# Changing a nanobody's side chains against a Sphingomonas Hpt domain

The target was an Hpt domain-containing protein from an unclassified Sphingomonas, and the binder was a nanobody (VHH) of 125 residues. All structures here were modeled rather than measured, so every effect on binding is a prediction.

Target sequence: MNEPTDLTERMRPLRARFLKRLSEDREALLVAHAGADAAALHAICHRLAGNAGLFGFTELGGAARRVEDAIVNDQEPDLRDRLIDQLLEMLTATVQDPEP

Starting nanobody: QVQLQESGGGLVQAGGSLRLSCAASGRTSSLKLMGWFRQAPGKEREFVAAIILKYNYTKYVDSVKGRFTISRDNSKNTVYLEMNSLKPEDTAVYYCGAIERLKRLIPTESDIDYWGQGTQVTVSS

Predicted starting complex, target first:
């Protein structure tokens, strides 16, 4: 961010919208995981992996990508569960204190 | 097979408190959510509160937020509904419900796999 008054201010409303949706995404992930809905898990994680880095949440995006990859590659259920749990913990922390 | 047994209902004055309990027995390891619904006379059964058991994630209908708390014991076989600041409009039969496969965060009546028999809560004005 070389010019914080220009680029930062233009990104602020988009970042705020992204953060507001994170709480909805966390709830959707809880439901999808508890219901064993792999398609829903994949869709949510795909969006997070694609969007989180744009707003400085690179680690969150990475966690989402790891879950997405585990689903696509049909990895062991225990590994997928651990990756999903890690993503949910990170989402919980980010929703409570949204710092990149 | 899971069986649910509610307890703790009764008569209380407005502003008072009650604690409902729901004990689950049988093959409880398959359960993903437990929660409470209520049915007032002449009305449909409505969602009150739920807890996703793995994460202790809770959800409430707006009319009880700040007054009711859903929780579970350390054994994870009993769920509680702590009801504070009770109002006459809280009068209803309260039912415990449990779900093995969650479809949505706020469950509908048809989502529930197991029901208790209900416990009466009456709040006098």
């Amino acid at each position: 961010m070389n010019e914080p008054t220009d680029l930062t201010e233009r990104m602020r409303p988009l970042r705020a919208r992204f953060l507001k949706r994170l709480s909805e995404d966390r709830e959707a992930l809880l439901v999808a995981h508890a219901g064993a809905d792999a398609a829903a898990l994949h869709a949510i994680c795909h969006r997070l992996a694609g969007n989180a880095g744009l707003f400085g949440f690179t680690e969150l995006g990475g966690a989402a990508r790891r879950v997405e990859d585990a689903i696509v590659n049909d990895q062991e259920p225990d590994l997928r569960d651990r990756l999903i749990d890690q993503l949910l913990e990170m989402l919980t922390a980010t929703v409570q204190d949204p710092e990149p | 097979q899971v069986q649910l047994q509610e307890s703790g209902g009764g008569l209380v004055q407005a502003g008072g408190s009650l604690r409902l309990s729901c004990a689950a027995s049988g093959r409880t390891s398959s359960l993903k959510l437990m929660g409470w619904f209520r049915q007032a006379p002449g009305k449909e059964r409505e969602f009150v509160a739920a807890i996703i058991l793995k994460y202790n994630y809770t959800k409430y209908v707006d009319s009880v937020k700040g007054r009711f708390t859903i929780s579970r014991d350390n054994s994870k076989n009993t769920v509680y509904l702590e009801m504070n600041s009770l109002k006459p409009e809280d009068t209803a039969v309260y039912y415990c419900g449990a779900i093995e496969r969650l479809k949505r965060l706020i469950p509908t009546e048809s989502d529930i796999d197991y029901w208790g028999q209900g416990t009466q809560v009456t709040v006098s004005s």

Residues are numbered sequentially along each chain, not by an antibody scheme.

The starting design sat against a helical face of the target, using its CDR2 and CDR3 loops. In CDR2, Ile52 rested on the target's Leu30, while Lys54 and Lys59 formed salt bridges with the target's Asp85 and Glu27, respectively. The binder's Tyr55 packed against Leu30, His33 and Leu88 and hydrogen-bonded to His33 and Asp85. Its Tyr57 lay across Arg26, Glu27 and Leu30, with a hydrogen bond to Glu27.

In CDR3, Arg101 hydrogen-bonded to the backbone of the target's Gly35, Leu102 touched Val31 and Ala34, and Leu105 leaned on Glu27.

Each trial made a change to the parent sequence, meaning the best design up to that point, and was compared with it.

## Trial 1: Y55L

In this binder, Y55L was predicted to reduce binding. The parent's Tyr55 in CDR2 had both packed against the target's Leu30, His33 and Leu88 and made hydrogen bonds to His33 and Asp85. With leucine, the complex could not be modeled with confidence, so there were no dependable new contacts to compare. A purely hydrocarbon side chain may be a poor match for a site where polar residues border the leucines. Tyrosine stayed.

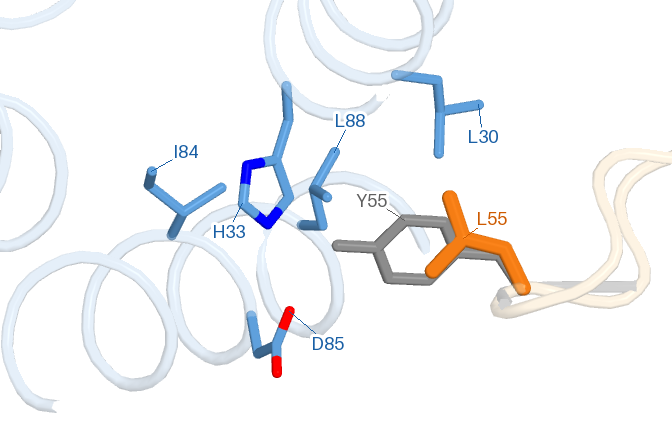
Y55L, with the variant laid onto the parent's pose, showing the old side chain in gray, the new one in orange and target residues including Leu30, His33, Asp85 and Leu88 in blue. These views use one predicted model apiece and draw its polar contacts as dashes; the text counts only contacts that most of the models share.

## Trial 2: K54R

My read on K54R from the models was a probable gain in affinity. The binder's Lys54 had formed a salt bridge with the target's Asp85. Arginine kept that bridge and also packed against His33, while elsewhere the binder's Lys32 came into contact with the target's Ala34. Arginine carries its positive charge on a broad, flat group, which may have let it pair with the carboxylate and cover neighboring surface at once. K54R entered the parent sequence.

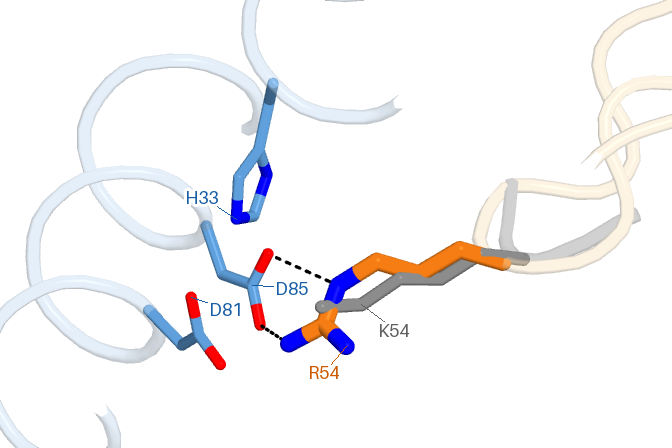
K54R beside the target's His33, Asp81 and Asp85.

## Trial 3: Y57K

With Y57K introduced, the predicted affinity of the binder for the target fell sharply. Tyr57 in CDR2 had covered the target's Arg26, Glu27 and Leu30 and hydrogen-bonded to Glu27. The lysine variant found no reliable binding position. Although lysine could in principle pair with Glu27, it would also bring a positive charge near Arg26 and replace a flat ring with a thin, flexible chain. The ring's packing was probably the greater asset, and the change was dropped.

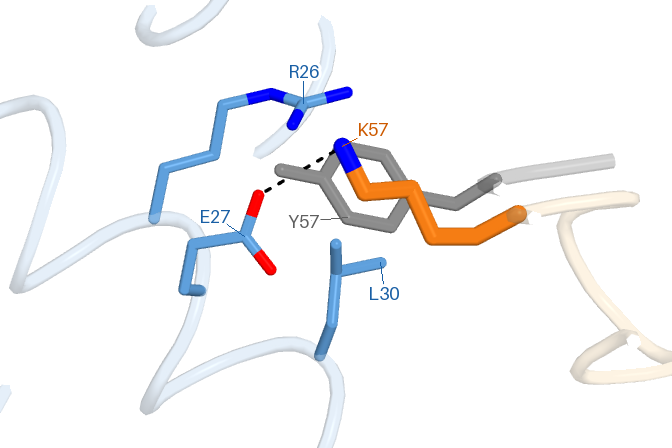
Y57K with the target's Arg26, Glu27 and Leu30.

## Trial 4: Y55F

In this binder, Y55F lowered the computed binding strength. In the current parent, Tyr55 touched the target's Leu30 and Leu88 and hydrogen-bonded to His33 and Asp85. Phenylalanine removes only the hydroxyl, yet the placement of the binder became uncertain. Together with the leucine result, this suggested that the position preferred a side chain with some polar character, and that a ring alone was not enough. The parent sequence was kept.

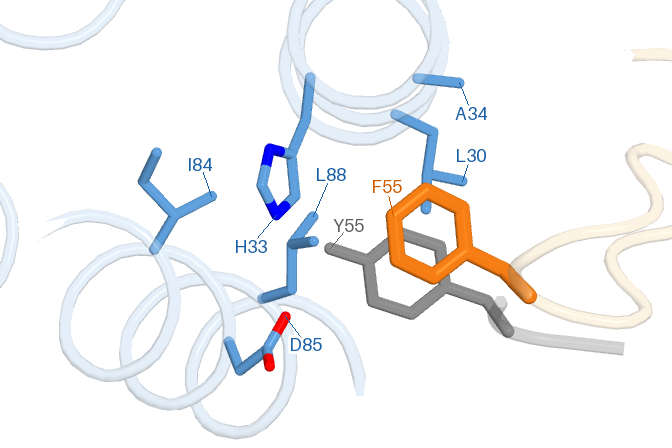
Y55F among the target's Leu30, His33, Ala34, Ile84, Asp85 and Leu88.

## Trial 5: L102I

The models pointed to a probable loss in affinity for L102I. Leu102 in CDR3 had packed against the target's Val31, whereas the isoleucine variant gave no trustworthy arrangement of the complex. These residues are equally large and similarly hydrophobic, but they distribute their bulk differently. That hinted at a site sensitive to shape, although no specific clash could be identified. The change was not carried forward.

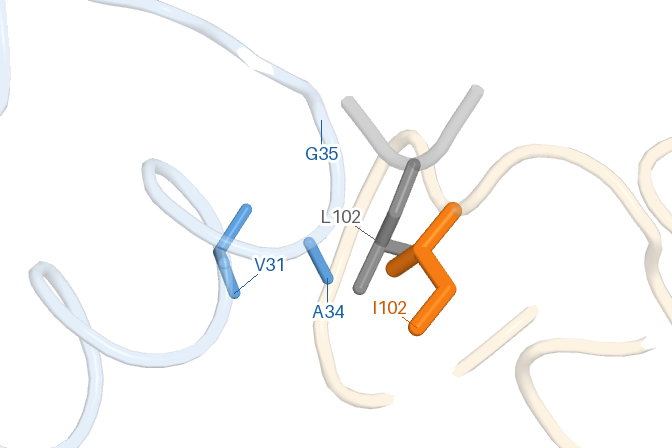
L102I next to the target's Val31, Ala34 and Gly35.

## Trial 6: Y57F

With Y57F introduced, the modeled affinity rose. Phenylalanine kept the packing against the target's Arg26 and Leu30 but gave up tyrosine's contact and hydrogen bond with Glu27. Elsewhere, the binder's Tyr55 now packed against Asp85, its Arg101 touched Gly35 and hydrogen-bonded to that residue's backbone, and its Lys32 left Ala34.

The hydroxyl at position 57 was evidently dispensable. A hydrogen bond to an exposed carboxylate competes with water and often yields little, so the ring was probably the useful part, as the lysine trial had also implied. Y57F joined K54R in the parent sequence.

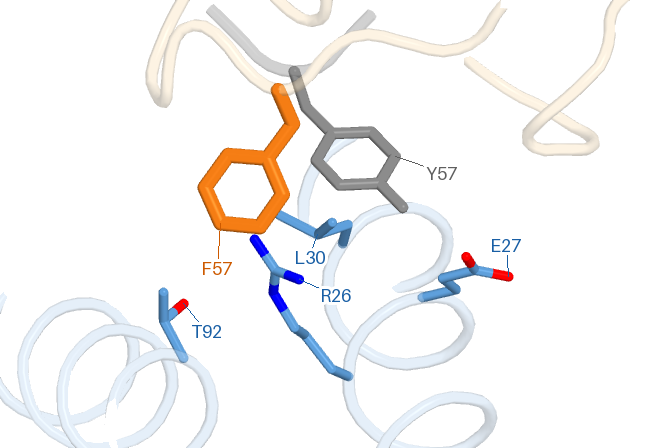
Y57F with the target's Arg26, Glu27, Leu30 and Thr92.

## Trial 7: I52D

In this binder, I52D was expected to weaken binding. Like the isoleucine it replaced in CDR2, aspartate touched the target's Leu30. The differences appeared in CDR3, where Arg101 lost its packing and hydrogen bond with Gly35, and Leu102 lost a backbone hydrogen bond with the target's Ala34. Holding a charge against a leucine costs hydration and offers no partner in return, which may have shifted the binder enough to loosen the other loop. Isoleucine was retained.

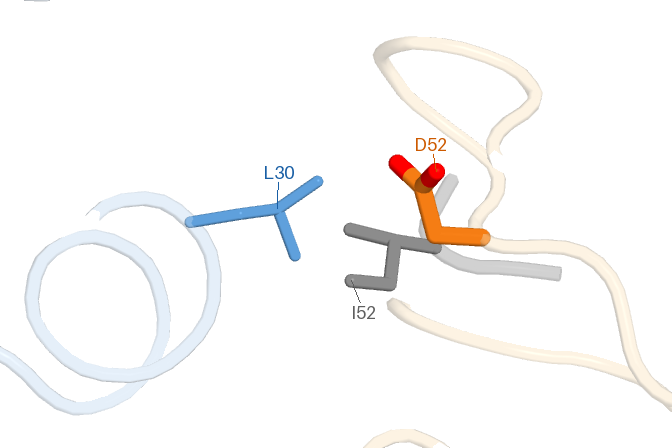
I52D against the target's Leu30.

## Trial 8: R54P

My reading of the prediction for R54P was a probable large loss in affinity. The binder's Arg54 had supplied the salt bridge to the target's Asp85 and the packing on His33. With proline, no convincing complex emerged. Proline has neither the charge nor the reach for that bridge, and its ring may also have constrained the CDR2 backbone. The change was rejected.

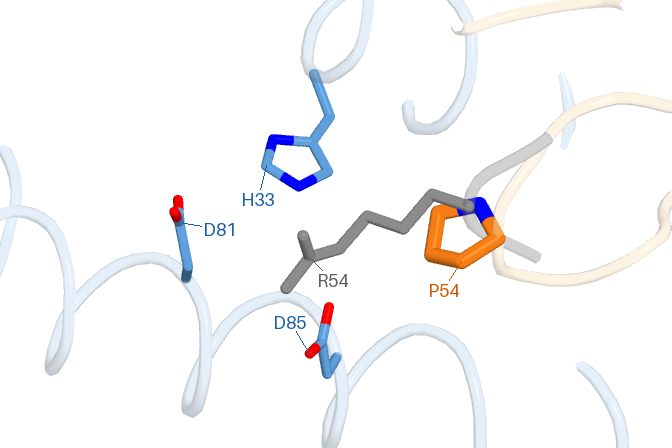
R54P near the target's His33, Asp81 and Asp85.

## Trial 9: R54W

With R54W introduced, the computed affinity dropped steeply. Tryptophan offers plenty of surface that might have replaced arginine's packing on the target's His33, but it cannot form a salt bridge with Asp85. The binder again had no well-defined position on the target. Since a compact and a bulky neutral residue had both fared badly, the missing charge was the simplest shared explanation. Arg54 remained.

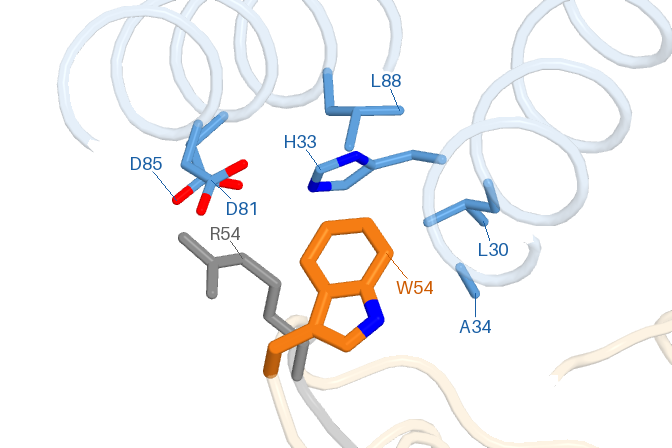
R54W among the target's Leu30, His33, Ala34, Asp81, Asp85 and Leu88.

## Trial 10: L102V

In this binder, L102V boosted predicted binding. The parent's Leu102 had packed against the target's Val31 and Ala34, and its backbone had hydrogen-bonded to that of Ala34. Valine kept both interactions with Ala34 but did not reach Val31 in this model.

Nothing new was gained, so the contacts alone did not explain the result. A smaller hydrophobic group may simply fit more comfortably where the two backbones come close. Isoleucine branches in the same place as valine but is one carbon larger, and its poorer showing was consistent with tight space. L102V was added to the parent sequence.

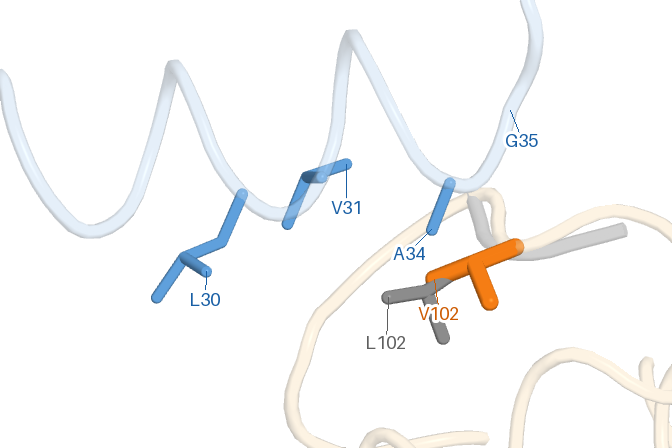
L102V beside the target's Leu30, Val31, Ala34 and Gly35.

## Trial 11: Y55Q

For Y55Q, the models indicated a probable gain in affinity. Tyr55 had packed against the target's Leu30, Asp85 and Leu88 and hydrogen-bonded to His33 and Asp85. Glutamine retained only the packing on Leu30 and Leu88.

Those hydrogen bonds were therefore not essential, and the contacts gave no direct reason for the improvement. Tyrosine and glutamine both combine a nonpolar stretch with a polar tip, which leucine and phenylalanine lack. Such a tip may be easier to accommodate near His33 and Asp85 even without a fixed bond, although the nonpolar replacements had been tested in earlier parents. Y55Q was carried forward.

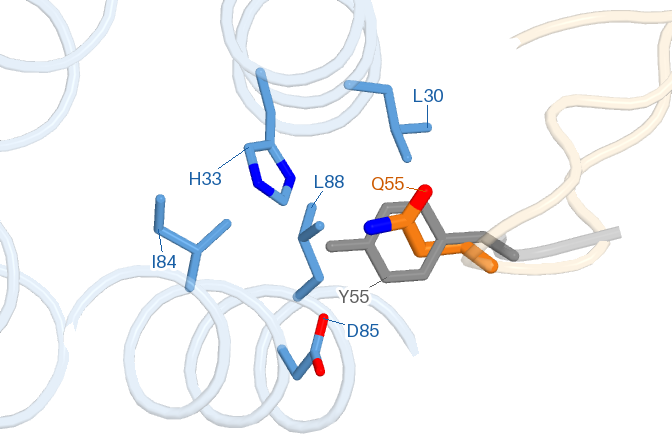
Y55Q among the target's Leu30, His33, Ile84, Asp85 and Leu88.

## Trial 12: K103R

With K103R introduced, the predicted affinity held about steady. Lys103 in CDR3 had only grazed the target's Val31, and arginine did the same. Unlike at position 54, the larger charged group found no extra surface, probably because this residue lay at the fringe of the interface. The parent sequence kept its lysine.

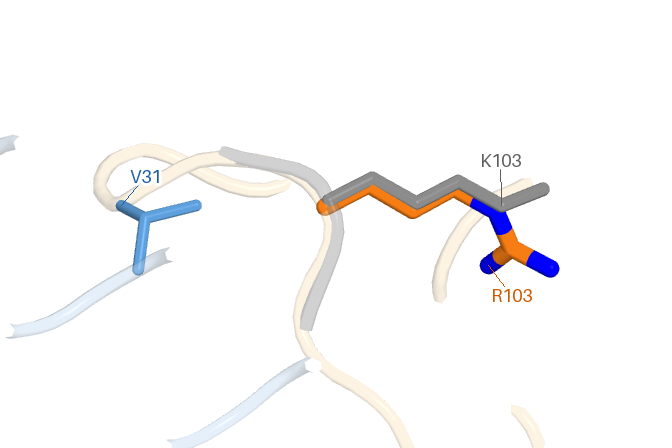
K103R near the target's Val31.

## Trial 13: R101L

In this binder, R101L did not appreciably alter modeled binding. Arg101 had hydrogen-bonded to the backbone of the target's Gly35, and leucine packed against that glycine instead. The neighboring Val102, which touched the target's Val31 in this model of the parent, lost that contact. Trading a polar interaction for a nonpolar one seemed roughly even, suggesting that this position did not need a charge. With no clear benefit, the change was set aside.

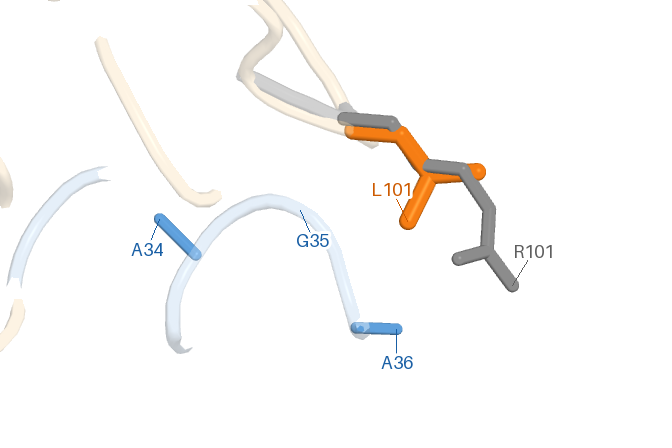
R101L with the target's Ala34, Gly35 and Ala36.

## Trial 14: R54D

My read on the computed result for R54D was a probable heavy loss in affinity. In the current parent, Arg54 packed against the target's Asp81 and formed its salt bridge with Asp85. The aspartate variant could not be placed reliably. Reversing the charge removed the attraction and presumably added repulsion from both acidic residues. Arginine stayed in place.

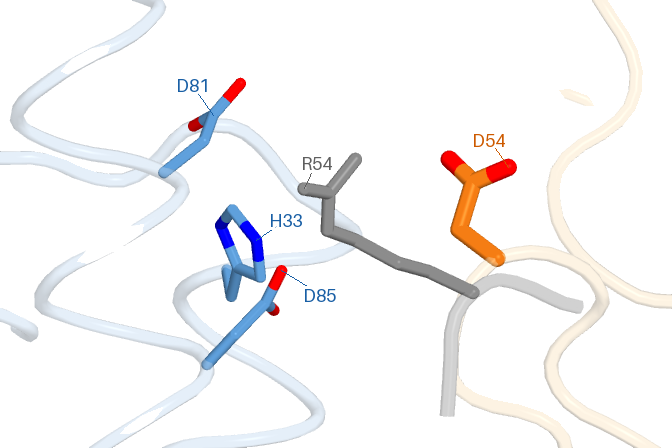
R54D beside the target's His33, Asp81 and Asp85.

## Trial 15: V102T

With V102T introduced, the expected affinity fell. Threonine preserved valine's packing and backbone hydrogen bond with the target's Ala34 but lacked the Val31 contact, which valine made in some models. The two side chains are nearly the same shape, with a hydroxyl replacing a methyl. That hydroxyl gained no bond to the target, suggesting that this spot favored a nonpolar group as well as a small one. Valine was kept.

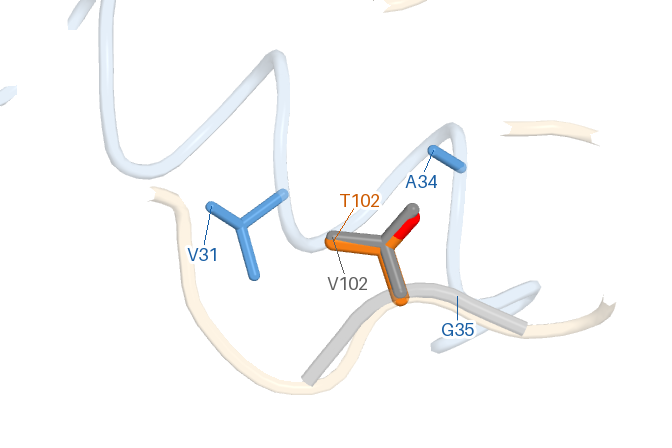
V102T next to the target's Val31, Ala34 and Gly35.

## Trial 16: V102R

In this binder, V102R was predicted to reduce binding severely. Valine had sat against the target's Val31 and Ala34, with its backbone bonded to Ala34. Arginine left the modeled complex unresolved. A long, charged side chain was probably both too large and too polar for this close approach, in keeping with the other substitutions here. The parent sequence was unchanged.

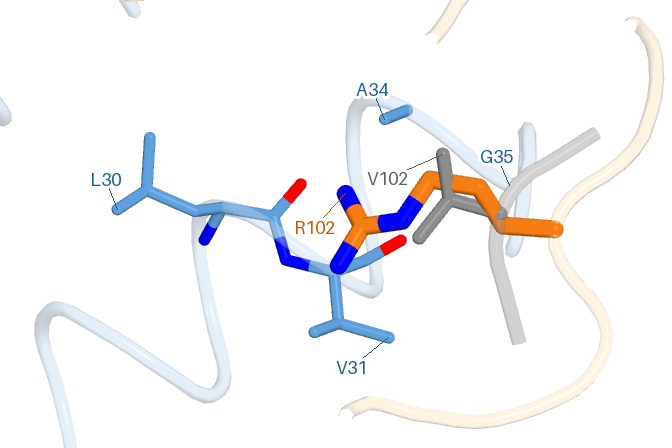
V102R, with the variant laid onto the parent's pose, near the target's Leu30, Val31, Ala34 and Gly35.

## Trial 17: R54S

The prediction for R54S was a probable large loss in affinity. Where Arg54 had touched the target's Asp81 and bridged to Asp85, serine made no consistent contact with the target. The binder's Val102 also lost its packing on Val31. Serine is small and polar, so neither bulk nor charge repulsion was a likely cause. The result pointed again to the missing long, positive side chain, and the change was discarded.

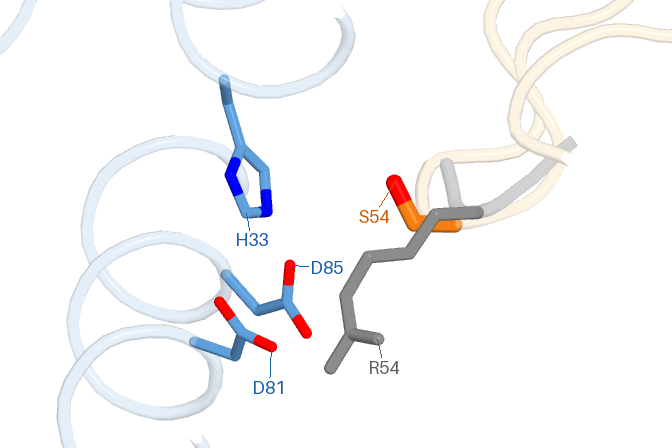
R54S near the target's His33, Asp81 and Asp85.

## The final design

The best design carried K54R+Y55Q+Y57F+L102V. It was predicted to bind far better than the starting nanobody, and its interface was modeled with confidence.

Final nanobody: QVQLQESGGGLVQAGGSLRLSCAASGRTSSLKLMGWFRQAPGKEREFVAAIILRQNFTKYVDSVKGRFTISRDNSKNTVYLEMNSLKPEDTAVYYCGAIERVKRLIPTESDIDYWGQGTQVTVSS

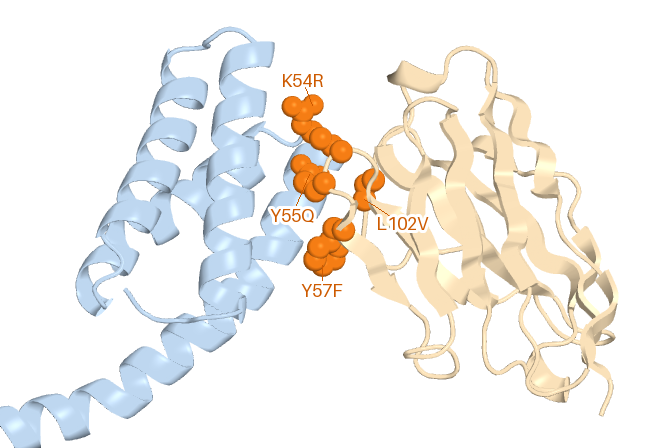
The whole final complex, with the target in pale blue, the binder in pale orange and the side chains that differ from the start as orange spheres.

## What this target wants from a binder

The predictions favored a long, positive side chain at binder position 54, facing the target's Asp81 and Asp85. Arginine did better than lysine, and every neutral or acidic replacement tried did far worse.

Around the target's Leu30, they favored hydrophobic Ile52 over aspartate, and an aromatic ring at position 57, with phenylalanine ahead of tyrosine and lysine far behind. Position 55, against Leu30 and Leu88, did best with glutamine and seemed to need a polar tip, though not tyrosine's hydrogen bonds.

At the target's Val31 and Ala34, the models preferred a small, nonpolar valine at binder position 102, with its backbone hydrogen-bonded to Ala34. Binder positions 101 and 103 tolerated the replacements tried. The binder's Lys59 bridged to Glu27 and its Leu105 packed against Glu27 and Val31, but neither was varied, so their importance remained untested.

The choices to avoid, on these predictions, were removing the positive charge at 54, putting aspartate at 52 or lysine at 57, using a purely nonpolar side chain at 55, and adding bulk or polarity at 102.